Redesigning a nanobody against a DUF3630 protein

The surface this nanobody covers is mostly helical, with a tyrosine and a few aliphatic side chains set among many acidic ones. It belongs to a DUF3630 domain-containing protein from Gammaproteobacteria. All structures and binding outcomes here are computer predictions, and none has been measured.

The target sequence is: MSQFDIRPYLVSIHDMDYFEDDAELAADHLNLMLYTIEEHTADNEFWTLERREQLVLEISDMWLREPGLIEAEADELEDYITHLIQRIEQDDQILENDEG

The starting nanobody is: QVQLVESGGGLVRTGGSLRLSCAASGSISNIFRFKWYRQAPGLQREWIATIYNERLIRYASSVEGRFTGSRENEETVYLYLNNLEPEDTAVYYCEVKLSGESETYWGQGTQVTVSS

Modelled complex:
């Protein structure tokens, strides 16, 4: 059975050069969101390895399109992720019209 | 196989400070993160801090500002306990998770006792 490994998805400060002087904050905030995904999906049978990878990739991609999120506080980012996880679990019909 | 050893507990007076250590050994090639918990007699285990790396450390609100975590290297973390109060009396536990594994590993704990 394959185990999900978050480490290949974590970003370095250099990966965030787009943010210039804010690159360290951007990397730390994105990585905090990715760590939060792992922490809140690891013990849940709904969250298959494929679903966890998909969510990680979507959050990483959204981060680049929503640079204003760099201004959020750490607890706000954690709350955003945990609420998103809960919403996906409760309403899988919104995400896709197939078995989840 | 992973082994965790907590150390640094002891008896201190109110207002005192301690440094707790957690050292991992064994088959530890890829540690993902460490957590600190504590458990006082008759209470549920309480999360204290999560140490992902040297910059990303998260704290429970009950200890933020008084306790500080740090990661010395890939195998060792500390928890600095400052301005201790009798309510901080507990056995303090370290938990580690390796990358790519769903299971976690726990130490046996270290006793912290704060006298008035």

Residues are numbered sequentially along each chain, without an antibody numbering scheme. The binder meets the target through its three binding loops: CDR1 around position 32, CDR2 around position 55 and CDR3 around position 99. Each trial alters the running best, which at first is the starting design.

Does binding improve with alanine in place of Leu56 and leucine in place of Arg58, both in the binder's CDR2? No, predicted binding declines sharply. In the running best, Leu56 rests against the target's Asp28, Asn31, Leu32 and Tyr35, while Arg58 touches target Leu32 and forms a salt bridge with Glu78. The variant has no reliable pose. It sheds both nonpolar bulk and a positive charge, and either loss could matter.

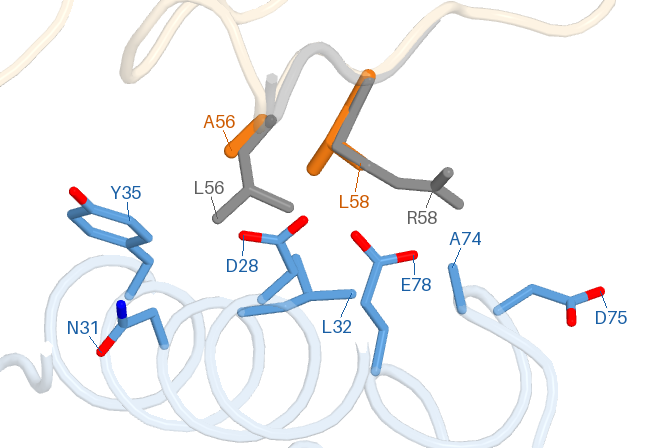
Leucine in place of Arg58 and alanine in place of Leu56 near target Leu32, Tyr35 and Glu78, with old side chains gray, new ones orange and target residues blue. Throughout, dashed lines are the polar contacts of just the one model drawn; the description keeps to bonds found in a majority of the models.

How do arginine in place of Glu54 and alanine in place of Arg58 change binding? They erode predicted binding severely, leaving the placement uncertain. The binder's Glu54 has no stable target contact to lose, whereas Arg58 has its bridge to target Glu78. Extra positive charge elsewhere in CDR2 apparently does not compensate, though this trial cannot separate the substitutions.

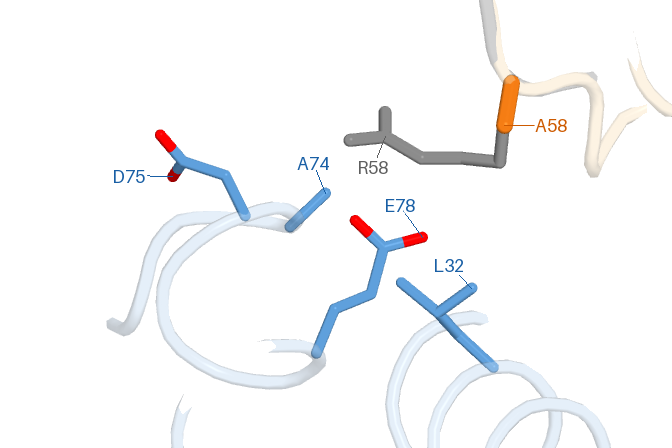
Alanine in place of Arg58, with target Leu32, Ala74 and Glu78.

What happens if we go with tryptophan in place of Phe32, in CDR1? Modelled binding gets much weaker. The binder's phenylalanine lies against target Ile6, Tyr35 and Glu38. Tryptophan is also aromatic, but its larger double ring may not fit there; without a dependable pose, that remains an inference.

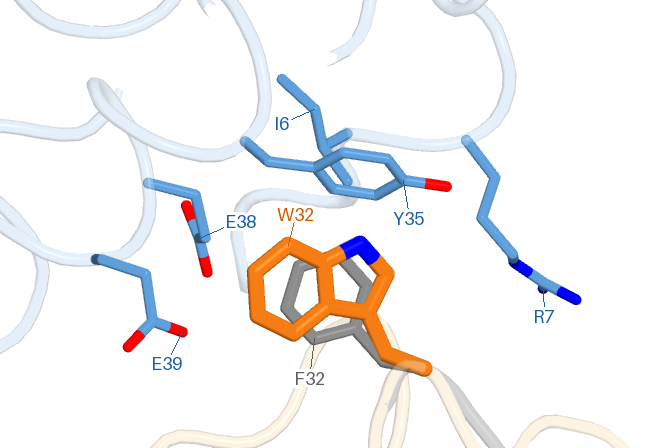
Tryptophan in place of Phe32, with target Ile6, Tyr35 and Glu38.

Is binding better with valine in place of Phe32 and glutamate in place of Ser99? No, it is predicted to fall steeply, and no clear pose emerges. Valine offers less surface than the ring it replaces. In CDR3, Ser99 hydrogen-bonds to target Arg7, and although glutamate could pair with that arginine, it also brings negative charge near target Glu38. Either substitution could be responsible.

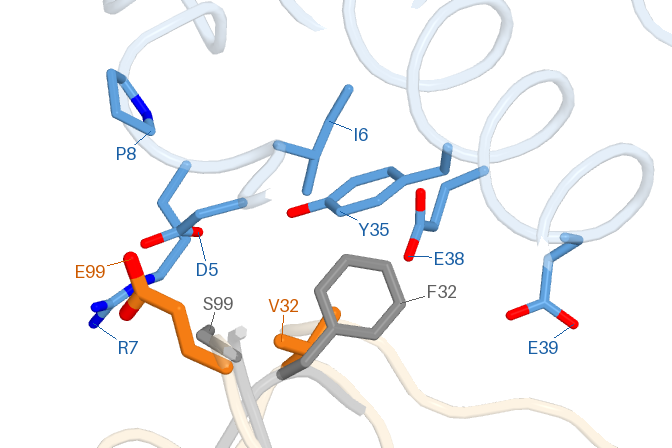
Valine in place of Phe32 and glutamate in place of Ser99, with target Arg7, Tyr35 and Glu38.

What does glutamine in place of Ser102, in CDR3, do to binding? It erodes computed binding heavily, and the binder's position becomes unclear. The serine only grazes target Gln3, so the contacts do not explain a loss this large.

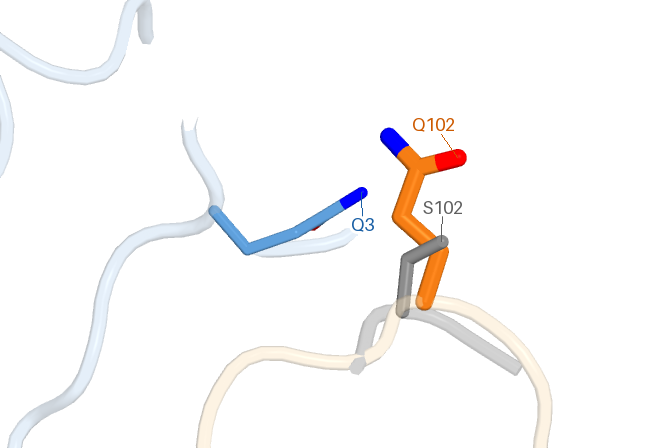
Glutamine in place of Ser102, with target Gln3.

What happens with serine in place of Asn30 and phenylalanine in place of Arg58? Predicted binding gets far weaker, with no trustworthy pose. The binder's Asn30, in CDR1, hydrogen-bonds to target Arg7, which a shorter serine may not reach. Phenylalanine cannot keep the salt bridge to target Glu78, so two polar links are at risk together.

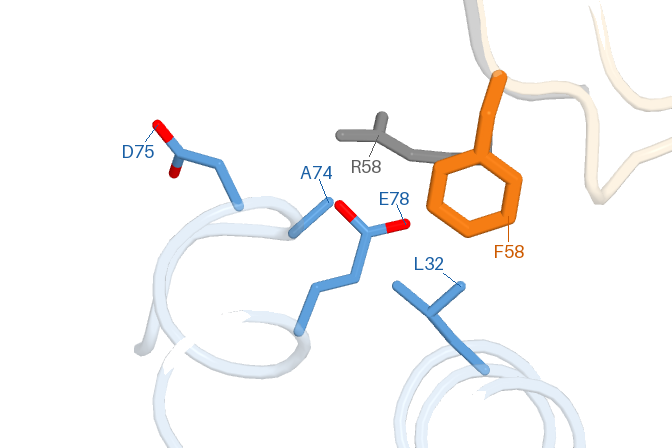
Phenylalanine in place of Arg58, with target Leu32, Ala74 and Glu78.

Does tyrosine in place of Gly100 improve on the running best? No, modelled binding declines. This CDR3 glycine brushes target Gln3, Phe4 and Asp5. A bulky ring might crowd them or restrict the loop's backbone, but the variant's pose is too uncertain to tell.

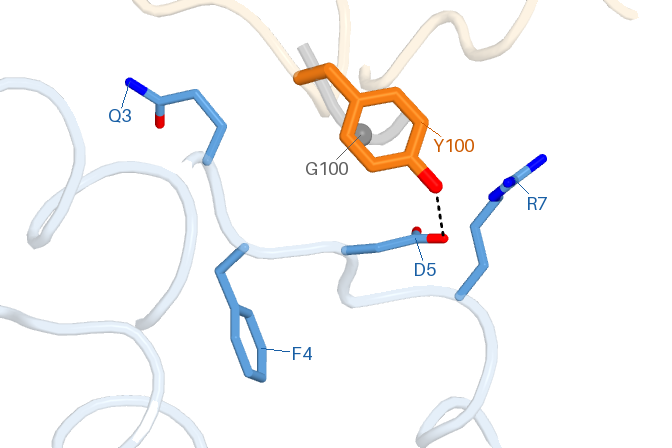
Tyrosine in place of Gly100, with target Gln3, Phe4 and Asp5.

How does alanine in place of Arg58, on its own, change binding? It greatly erodes predicted binding, and the pose is no longer well defined. A methyl group can neither pair with target Glu78 nor cover much of Leu32. This substitution alone is therefore enough to produce a loss like that of the second trial.

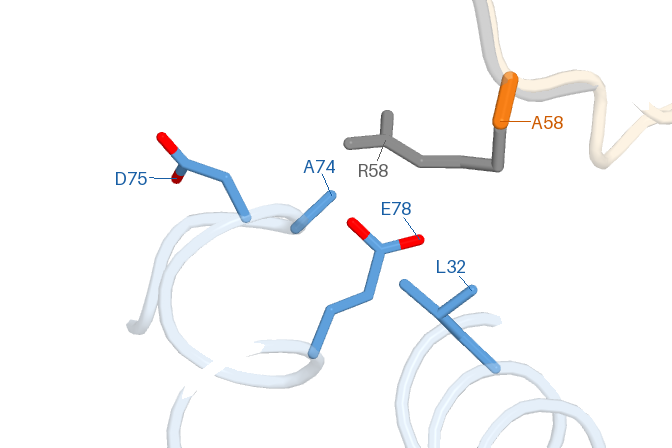
Alanine in place of Arg58, with target Leu32, Asp75 and Glu78.

What happens if we use methionine in place of Arg58? Computed binding gets much weaker, again without a settled pose. Methionine keeps a long, flexible chain that could touch target Leu32, but has no charge for Glu78. This suggests that the running best relies on the salt bridge.

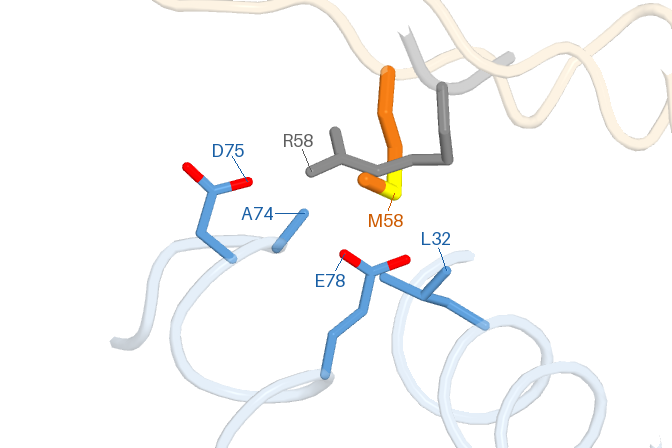
Methionine in place of Arg58, with target Leu32, Ala74 and Glu78.

Does binding improve with tyrosine in place of Ser102? No, predicted binding is on a par, and the serine stays. Where serine hardly meets target Gln3, tyrosine lies against both Gln3 and Asp43 and adds a hydrogen bond to Gln3 involving the backbone. These contacts bring no clear gain, but they show that size alone cannot explain the glutamine result.

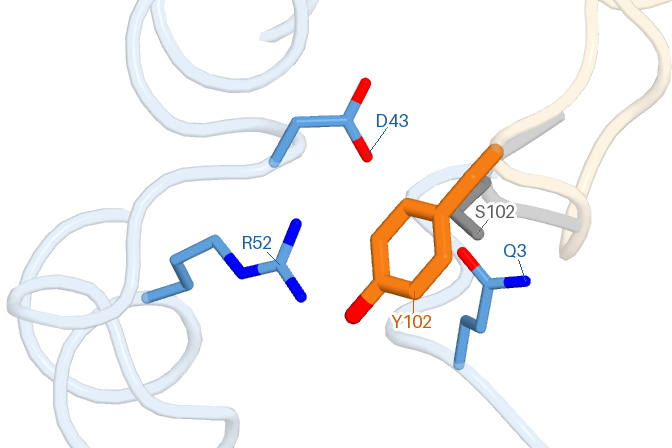
Tyrosine in place of Ser102, with target Gln3 and Asp43.

How do arginine in place of Tyr52 and tyrosine in place of Arg58 affect binding? They erode modelled binding badly, and no convincing pose remains. The binder's Tyr52, in CDR2, sits against target Tyr35 and Glu39. The swap preserves overall charge but removes both that ring and the partner for target Glu78, suggesting that placement matters more than composition.

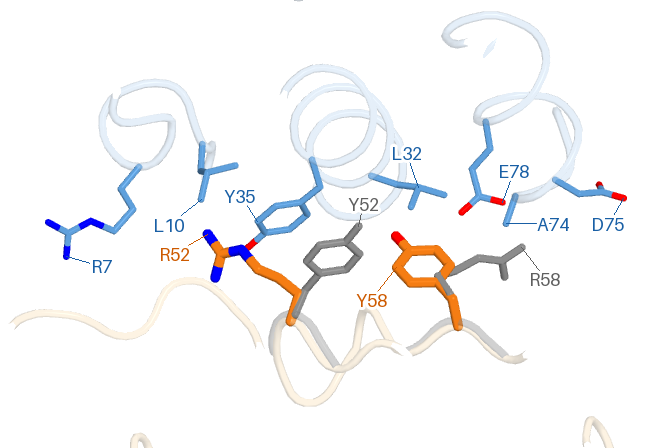
Tyrosine in place of Arg58 and arginine in place of Tyr52, with target Leu32, Tyr35 and Glu78.

What happens with aspartate in place of Asn53, in CDR2? Predicted binding improves, and this becomes the running best. Asparagine scarcely reaches target Tyr35, whereas aspartate rests against it and forms a hydrogen bond. A carboxylate is a good acceptor for a tyrosine hydroxyl, which may explain why an acid helps even on this acidic target.

Other contacts shift too. The binder's Phe32 now touches target Glu39, Ser102 touches Asp43, and Lys97 trades its salt bridge with Glu38 for a hydrogen bond to the Glu39 backbone. Binder Ser99 loses its bond to target Arg7, and Arg55 stops packing against Asp28.

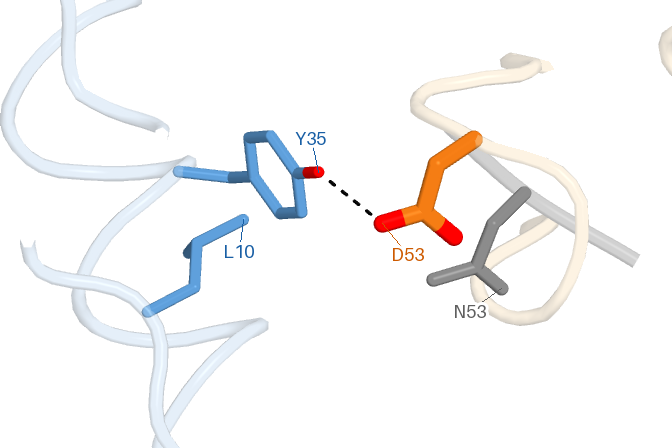
Aspartate in place of Asn53, with target Leu10 and Tyr35.

With Asp53 carried forward, does phenylalanine in place of Arg58 improve binding? No, computed binding declines sharply, and the pose is unresolved. A ring might suit target Leu32, but here it apparently cannot make up for the lost bridge to Glu78.

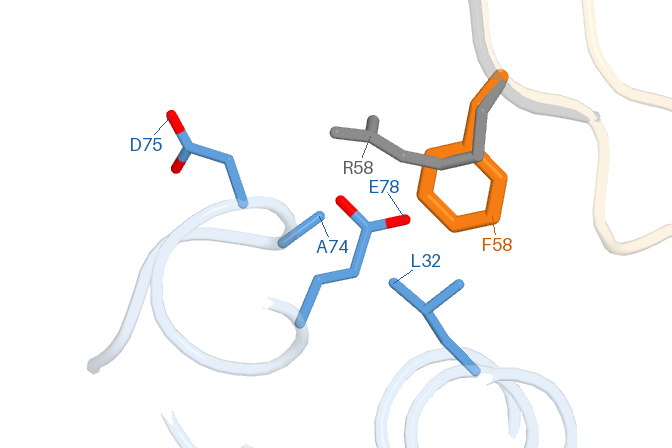
Phenylalanine in place of Arg58, with target Leu32, Asp75 and Glu78.

How do asparagine in place of Leu56 and phenylalanine in place of Arg58 change binding? They erode predicted binding severely, with no firm placement. Both original side chains touch target Leu32. Since the phenylalanine alone does comparable damage, the trial says little about the asparagine.

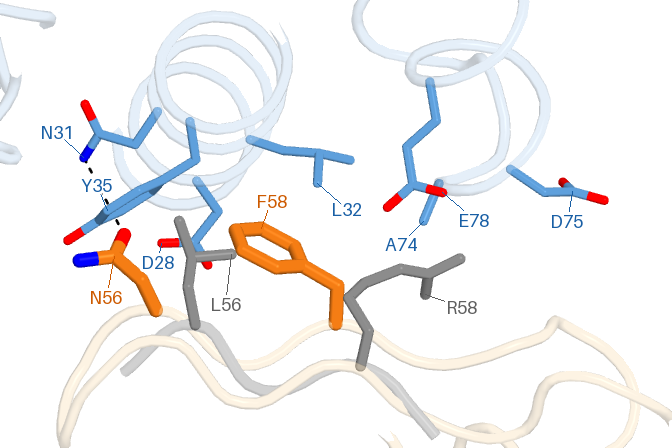
Phenylalanine in place of Arg58 and asparagine in place of Leu56, with target Asp28, Leu32 and Glu78.

What happens if we go with histidine in place of Ser102? Very little; modelled binding is roughly unchanged, and the running best stands. Histidine touches target Asp43 just as serine does, so its ring finds no new partner.

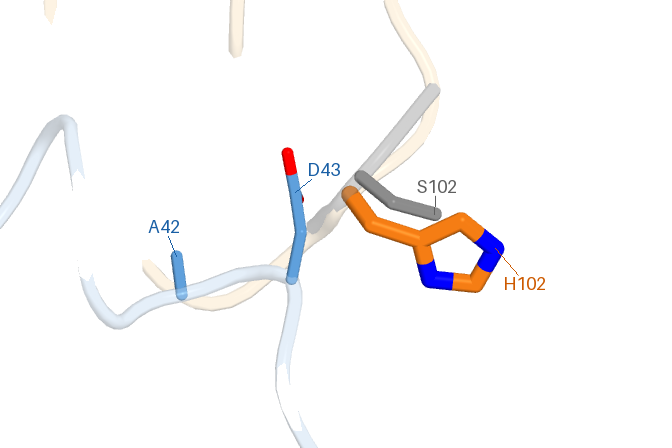
Histidine in place of Ser102, with target Ala42 and Asp43.

Is binding better with asparagine in place of Asp53 and arginine in place of Glu101? No, predicted binding declines. The restored asparagine hydrogen-bonds to target Tyr35 but no longer packs against it. In CDR3, Glu101 only skims target Ala42, and arginine skims Gln3, Glu38 and Ala42 without forming a salt bridge. The binder's Lys97 also returns from the target's Glu39 backbone to Glu38. Undoing the earlier gain could account for the decline, though the arginine's share is unknown.

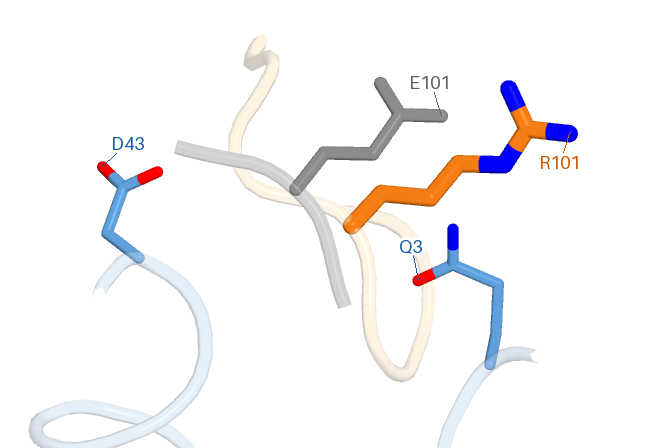
Arginine in place of Glu101, with target Gln3 and Asp43.

How do phenylalanine in place of Arg58 and tryptophan in place of Ser99 change binding? They boost predicted binding, and both join the running best. Ser99 makes only glancing contact with target Phe4 and Glu38, whereas tryptophan spreads across Arg7, Leu10, Tyr35 and Glu38. Phe58 gives up the bridge to target Glu78 and lies against Leu32 and Ala74, while binder Ser102 gains a hydrogen bond to target Asp43.

Because Phe58 alone is harmful on the same background, the gain depends on Trp99, whose broad ring plausibly anchors the binder well enough to spare the salt bridge. Tryptophan is not tested alone, so whether Phe58 helps or is merely tolerated is unknown.

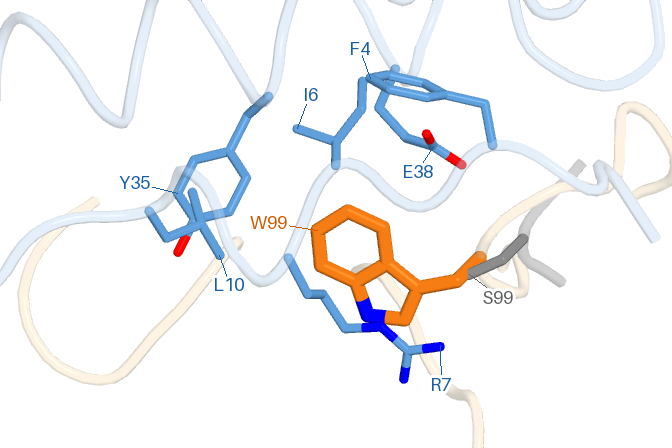
Tryptophan in place of Ser99, with target Arg7, Leu10, Tyr35 and Glu38.

What happens now with asparagine in place of Leu56? Computed binding stays about the same, so leucine is kept. Asparagine loses leucine's contacts with target Asn31 and Leu32, retains Asp28 and Tyr35, and hydrogen-bonds to the Asp28 backbone. Binder Arg55 also packs against Asp28 again. These gains may offset the lost nonpolar contact.

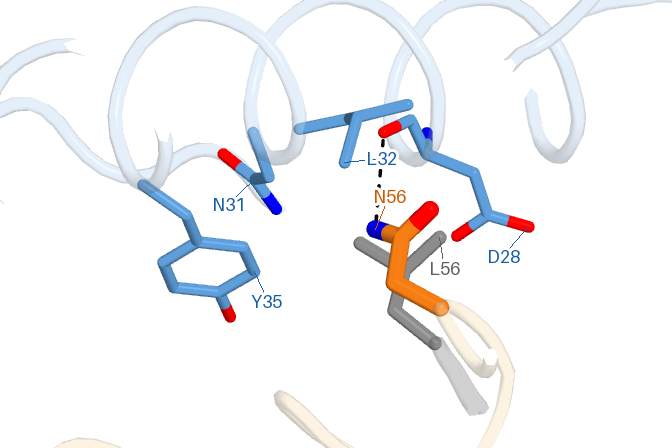
Asparagine in place of Leu56, with target Asp28, Asn31, Leu32 and Tyr35.

Does binding improve with lysine in place of Arg33 and phenylalanine in place of Asp53? No, it is predicted to drop steeply, leaving no reliable pose. The binder's Arg33, in CDR1, forms a salt bridge with target Glu39, which the shorter lysine may make less well. Phenylalanine cannot reproduce aspartate's hydrogen bond to target Tyr35. The two effects cannot be separated.

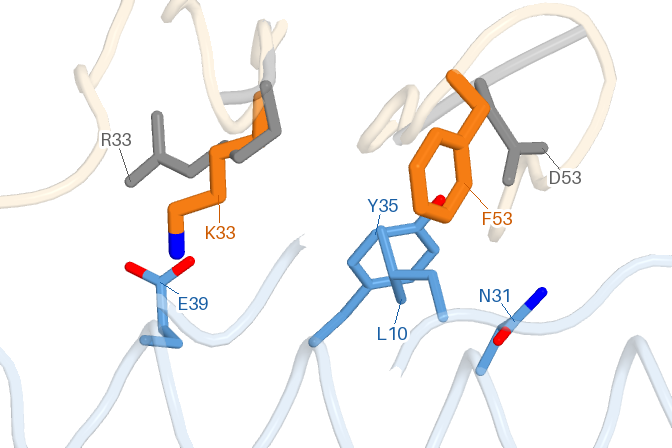
Phenylalanine in place of Asp53 and lysine in place of Arg33, with target Tyr35 and Glu39.

The best design overall carries aspartate in place of Asn53, phenylalanine in place of Arg58 and tryptophan in place of Ser99. It is predicted to bind far better than the starting nanobody, although confidence in its modelled interface is only moderate.

Its sequence is: QVQLVESGGGLVRTGGSLRLSCAASGSISNIFRFKWYRQAPGLQREWIATIYDERLIFYASSVEGRFTGSRENEETVYLYLNNLEPEDTAVYYCEVKLWGESETYWGQGTQVTVSS

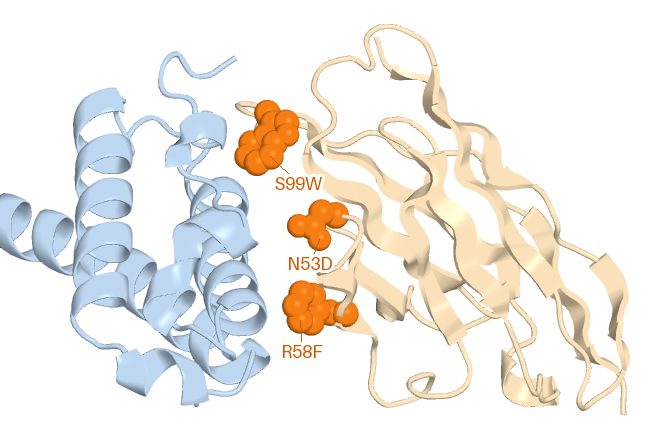
The whole final complex, with the target pale blue, the binder pale orange and the side chains that differ from the start as orange spheres.

The predictions favor a binder that surrounds the target's Tyr35. That means phenylalanine at binder position 32, tyrosine at 52, aspartate as a hydrogen-bond partner at 53, and tryptophan at 99, reaching on to target Arg7 and Leu10. Position 56 completes the group, with either leucine or asparagine in the final background.

Around this center, the favored design meets acids with well-placed positive charges: binder Arg33 and Lys97 pair with target Glu39, and Arg55 with Glu24 and Asp28. Binder Asn30 hydrogen-bonds to target Arg7. These roles rest mainly on modelled contacts, since none of the four positions is tested alone. Binder position 58 favors arginine for target Glu78, with phenylalanine accepted only alongside Trp99.

The predictions argue against removing Arg58 without support elsewhere, enlarging Phe32 to tryptophan, putting tyrosine at Gly100 or putting glutamine at Ser102. Rings at binder position 102 bring no clear benefit, and neither variant with a new arginine improves, so the modelled target appears to reward specific pairings more than added bulk or charge.